The starting design is an antibody Fv set against a phage repressor protein from Halobacteriales, possibly just one domain of it. Nothing here was tested at the bench: every structure and every effect on binding is computed.

Target: MTNADNMILEFFEENLLALPPSVVSYHLDFSRTHIRNRMRKLESEGLLNKVHEQRGYYEITQKGLDYLAGELKAEDLEFDD

Starting design: VH: EVQLVESGGGLVQPGGSLRLSCAASGFNIEEKFIHWVRQAPGKGLEWVGWIAAGVGITDYADSVKGRFTISADTSKNTAYLQMNSLRAEDTAVYYCARLQRRGGYWGQGTLVTVSS VL: DIQMTQSPSSLSASVGDRVTITCRASQDSSRRSAWYQQKPGKAPKLLIYSASKLASGVPSRFSGSGSGTDFTLTISSLQPEDFATYYCQQYYPNLITFGQGTKVEIK

Binder residues are marked HC (heavy chain) or LC (light chain) and numbered sequentially along each chain. Unmarked residues are the target's.

The Fv sits over a target loop and its flanking helices. HC F33 lies against F11, N15, L17, L19, V23 and H27, while HC H35, HC W50 and LC I96 gather around L17. HC A52 and HC I57 meet V23. Salt bridges join HC R101 to E13 and HC D59 to R55.

## Step 1: HC 99

Might HC L99V be expected to bind more poorly?

Prediction: No, binding should be similar. Neither leucine nor the smaller valine keeps steady contact with the target from this CDR-H3 position. The parent sequence, our best so far, stays.

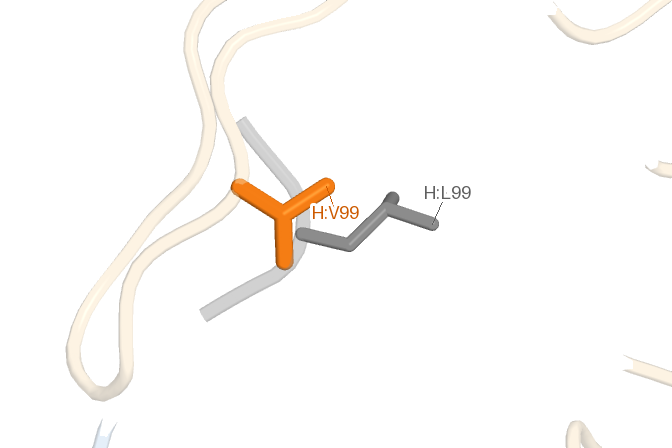
HC L99V has no target residue close enough to draw; close-ups show old side chains in gray, new ones in orange and target residues in blue. Throughout, dashed lines are the polar contacts of just the one model drawn; the text follows the consensus of the predictions, so the two can differ.

## Step 2: LC 50

Does LC S50F lose affinity?

Prediction: No, modelled affinity is preserved. The CDR-L2 serine had no lasting contact. Phenylalanine reaches the hydrophobic L16 and L65, and LC R32 now meets E59, yet these additions bring no clear benefit. The change is dropped.

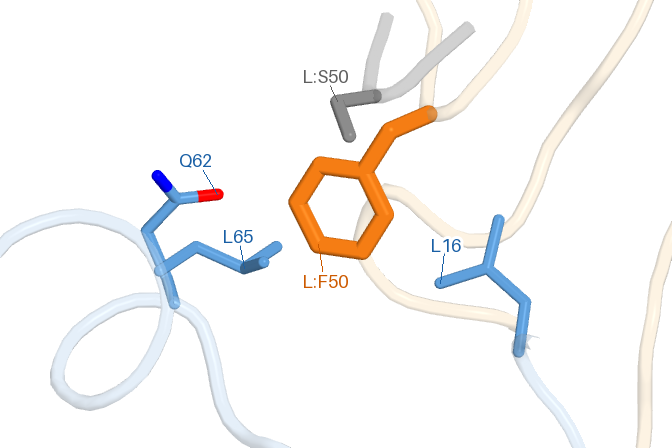
LC S50F beside L16, Q62 and L65.

## Step 3: HC 33 and 57

Is HC F33L/I57L better, worse or a tie?

Prediction: Worse. Both original residues rested on V23, from CDR-H1 and CDR-H2 respectively. The variant cannot be placed reliably on the target, so we can neither read new contacts nor blame one change. The parent sequence stands.

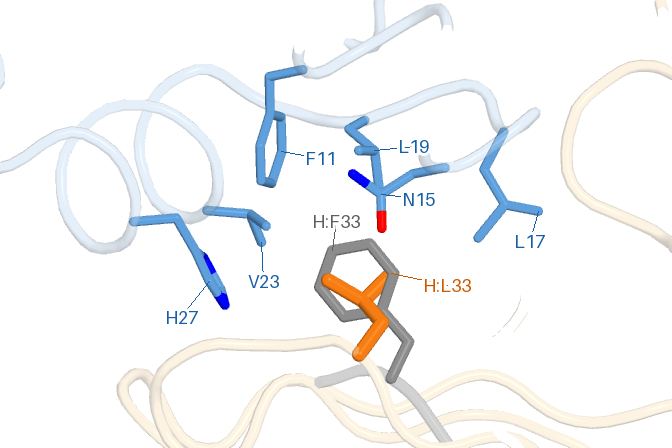
HC F33L with F11, N15, L17, L19, V23 and H27.

## Step 4: LC 32, 50 and 93

Should we expect poorer binding from LC R32L/S50V/P93L?

Prediction: No, it should bind about as well. These positions had little contact before. Now LC L32 meets L16, LC V50 meets L16 and L65, and LC L93 rests on V51. Extra hydrophobic contact here again leaves the outcome level, and none of the changes is kept.

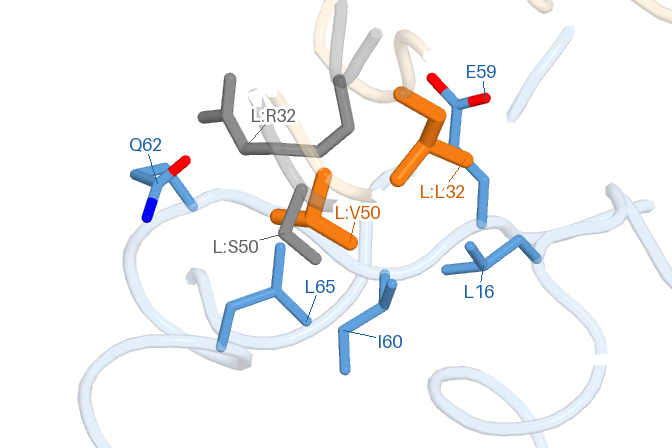
LC R32L/S50V near L16, E59, I60, Q62 and L65.

## Step 5: HC 99 and LC 31

Does HC L99N with LC R31N cost affinity?

Prediction: Yes, computed affinity falls. Neither original residue held the target steadily. HC N99 now grazes N15, and LC N31, in CDR-L1, hydrogen-bonds to Q62. These contacts do not explain the loss, and the pair is discarded.

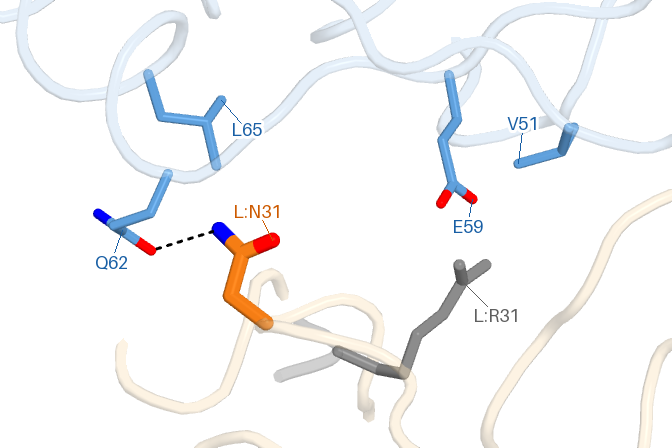
LC R31N with V51, E59, Q62 and L65.

## Step 6: HC 50 and 57

Which tag fits HC W50E/I57Y: better, worse or tie?

Prediction: Worse, by a wide margin, with no trustworthy pose. In CDR-H2, tryptophan covered L17 and L19, and isoleucine covered V23. A charge beside those leucines is plausibly costly, as is a bulky ring at HC 57, but we cannot separate the two. Neither is kept.

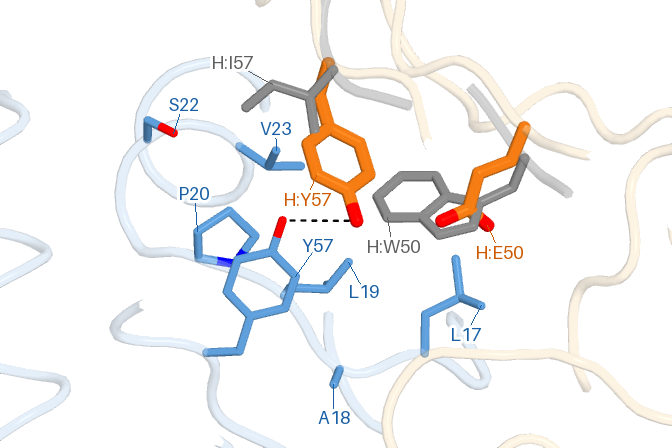
HC W50E/I57Y near L17, A18, L19, P20, S22, V23 and Y57.

## Step 7: HC 58

Might HC T58D weaken binding?

Prediction: No, similar binding is expected. Aspartate could in principle pair with R55, but like the CDR-H2 threonine it only brushes it. HC R101 also loses its salt bridge to E13. The parent sequence is retained.

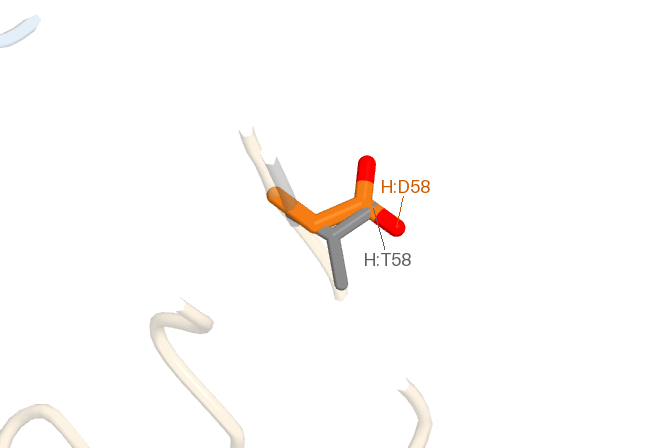
HC T58D, with no target residue near enough to draw.

## Step 8: HC 33

Does HC F33L alone lose affinity?

Prediction: No, affinity holds in the model. Leucine only skims the patch that phenylalanine pressed against, while HC E30 gains contact with Y26. This suggests that the loss in step 3 came from HC I57L or the combination. Phenylalanine stays.

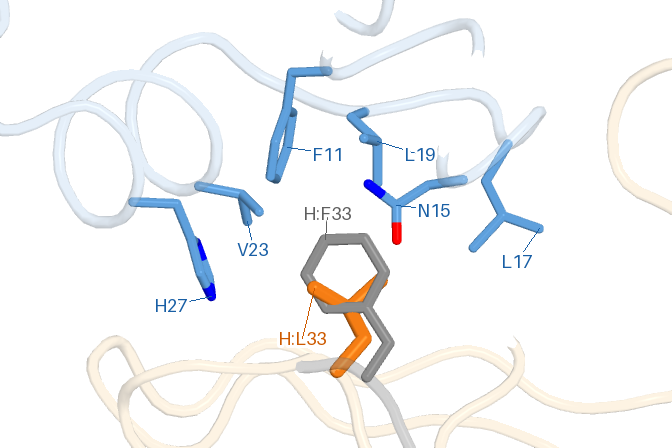
HC F33L facing F11, N15, L17, L19, V23 and H27.

## Step 9: LC 91

Better, worse or tie for LC Y91W?

Prediction: Better, and by a lot. The CDR-L3 tyrosine hardly reached L16, whereas tryptophan lies against both L16 and L17. Its broader ring probably shields this hydrophobic loop more fully. HC R102 also gains a backbone hydrogen bond to E14, and LC R31 settles on L65. This becomes the parent sequence.

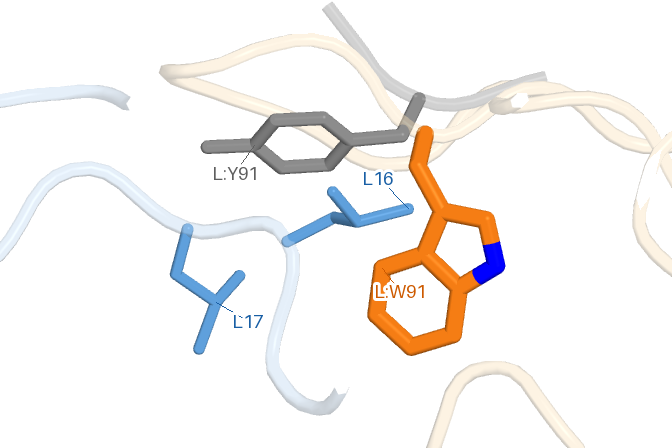
LC Y91W with L16 and L17, the old binder laid onto the new pose.

## Step 10: HC 57

Might HC I57W bind more poorly than the new parent sequence?

Prediction: Yes, poorer binding is expected. Tryptophan keeps isoleucine's contact with V23, adds P20 and Y57, and hydrogen-bonds to Y57. However, HC R102 loses its backbone hydrogen bond and salt bridge to E14. The large ring may shift how the Fv sits, and it is not kept.

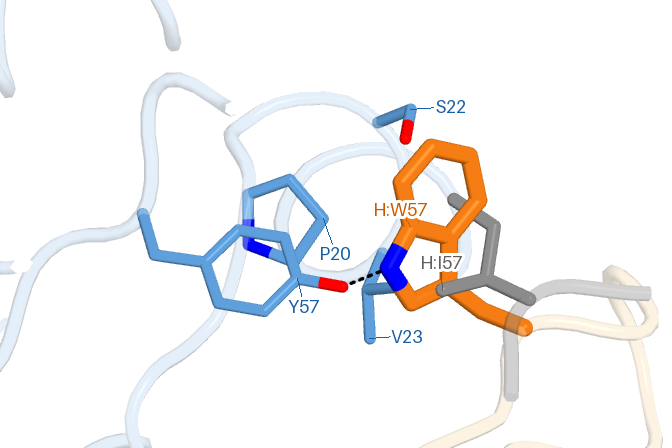
HC I57W among P20, S22, V23 and Y57.

## Step 11: HC 100

Does HC Q100N give up affinity?

Prediction: No, computed affinity is about the same. Like the CDR-H3 glutamine, the shorter asparagine rests on E14, and it adds a hydrogen bond there. HC R102 loses its backbone bond to the same residue, so the effects may cancel. The parent sequence stays.

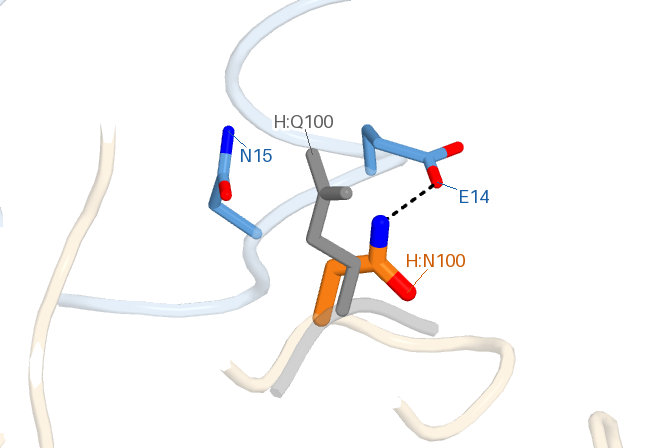
HC Q100N beside E14 and N15.

## Step 12: HC 52 and 101

How should we tag HC A52Y/R101N: better, worse or tie?

Prediction: Better. In CDR-H2, tyrosine extends alanine's contact with V23 along the helix to Y26. In CDR-H3, asparagine gives up arginine's salt bridges to E13 and E14, but keeps the backbone bonds to both and hydrogen-bonds to the E13 side chain.

HC R102 trades its bonds with E14 for a salt bridge to E13, and LC N94 gains a hydrogen bond to Q54. Either change could drive the gain, and both enter the parent sequence.

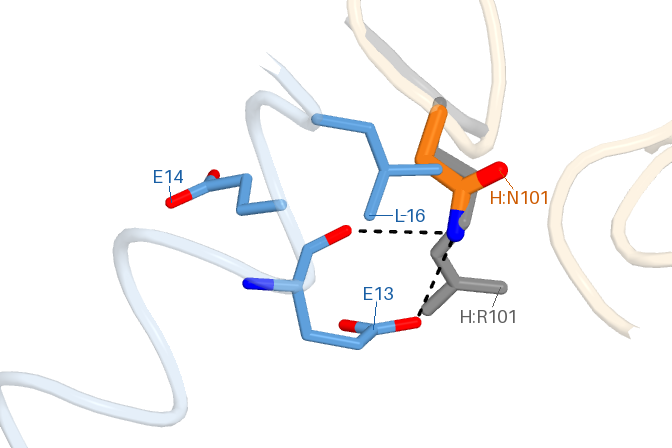
HC R101N with E13, E14 and L16.

## Step 13: HC 54 and 101

Would HC G54N/N101L be expected to bind more poorly?

Prediction: Yes, it should bind much more poorly. HC N54 leans on Y26, which the CDR-H2 glycine only grazed. HC L101 keeps the backbone bond to E14 but loses asparagine's hydrogen bonds to E13 and its contact with L16. LC W91 also slips from L17 to N15.

Leucine probably suits this acidic patch badly, though losing glycine's flexibility could matter too. Both changes are dropped.

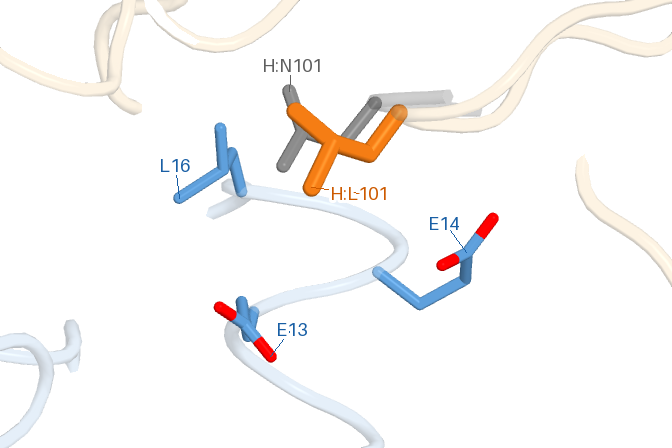
HC N101L against E13, E14 and L16.

## Step 14: HC 31, HC 57 and LC 94

Does HC E31K/I57V with LC N94G lose affinity?

Prediction: No, it gains modelled affinity. The CDR-H1 glutamate only brushed H27. Lysine lies along Y26 and H27 and forms a salt bridge with D29, so the reversed charge looks well matched. HC V57 keeps V23 and adds P20, and HC Y52 now reaches H27.

In CDR-L3, LC G94 gives up the bond to Q54 and just grazes A18, while LC P93 loses its backbone bond to A18. No single change can be credited, and all three are carried forward.

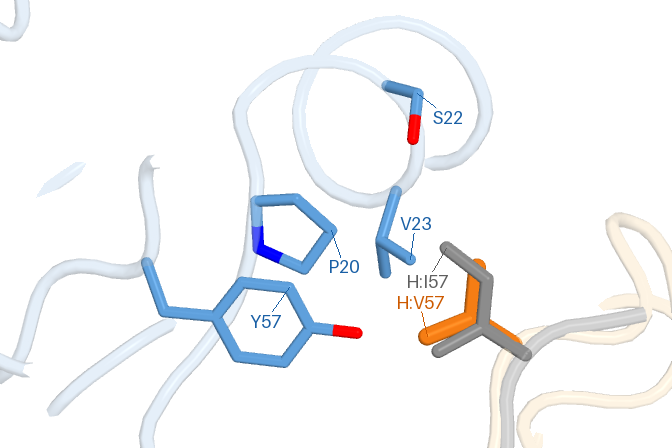
HC I57V with P20, S22, V23 and Y57.

## Step 15: LC 31

Is LC R31L better, worse or a tie?

Prediction: A tie. Leucine keeps arginine's contact with L65 but cannot form its salt bridges to D66 and E71. Those bridges may add little, as is common for exposed charge pairs. Arginine stays.

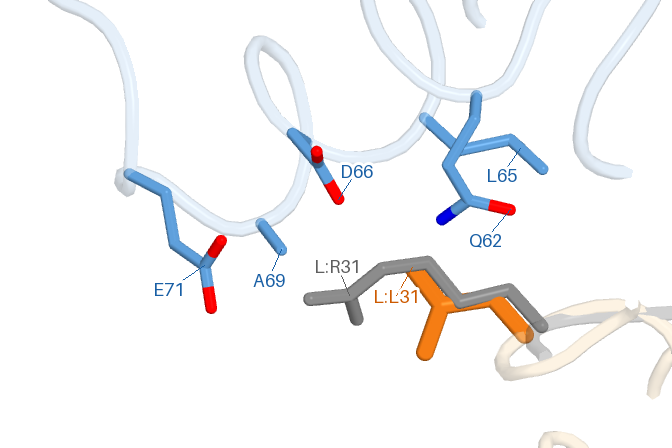
LC R31L near Q62, L65, D66, A69 and E71.

## What the target wants

The best design combines HC E31K/A52Y/I57V/R101N with LC Y91W/N94G. It has a confidently modelled interface and is predicted to bind far better than the start.

Final design: VH: EVQLVESGGGLVQPGGSLRLSCAASGFNIEKKFIHWVRQAPGKGLEWVGWIYAGVGVTDYADSVKGRFTISADTSKNTAYLQMNSLRAEDTAVYYCARLQNRGGYWGQGTLVTVSS VL: DIQMTQSPSSLSASVGDRVTITCRASQDSSRRSAWYQQKPGKAPKLLIYSASKLASGVPSRFSGSGSGTDFTLTISSLQPEDFATYYCQQWYPGLITFGQGTKVEIK

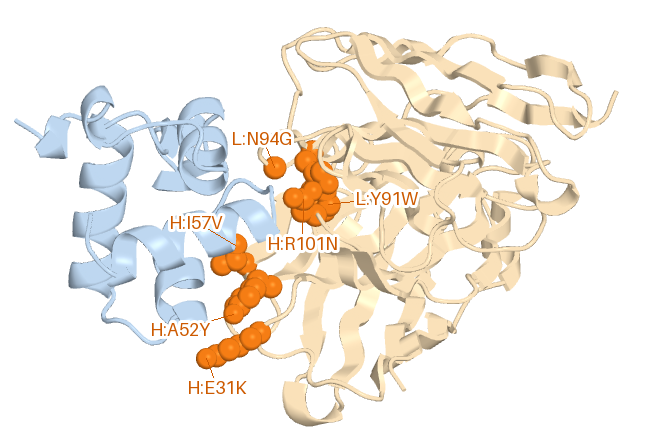
The final complex, with the target in pale blue, the binder in pale orange and side chains that differ from the start as orange spheres.

The predictions favor hydrophobic cover over L16, L17 and L19. Tryptophan at LC 91 has the clearest support, as the only change to improve the design on its own. HC W50 and HC F33 cover the same loop, though leucine is tolerated at HC 33.

Along the helix carrying V23, Y26 and H27, they favor tyrosine at HC 52 and lysine at HC 31, near D29, although both arrived with other changes. HC 57 seems to need a compact, beta-branched valine or isoleucine. At E13 and E14, the favored partners are hydrogen-bond donors: asparagine or arginine at HC 101, supported by HC R102.

The predictions argue against bulk at HC 57 and, less certainly because they were tried only in pairs, against glutamate at HC 50, leucine at HC 101 and asparagine at HC 54. More contact is not enough by itself: new hydrophobic contacts from LC 32, 50 and 93 bring no clear predicted gain.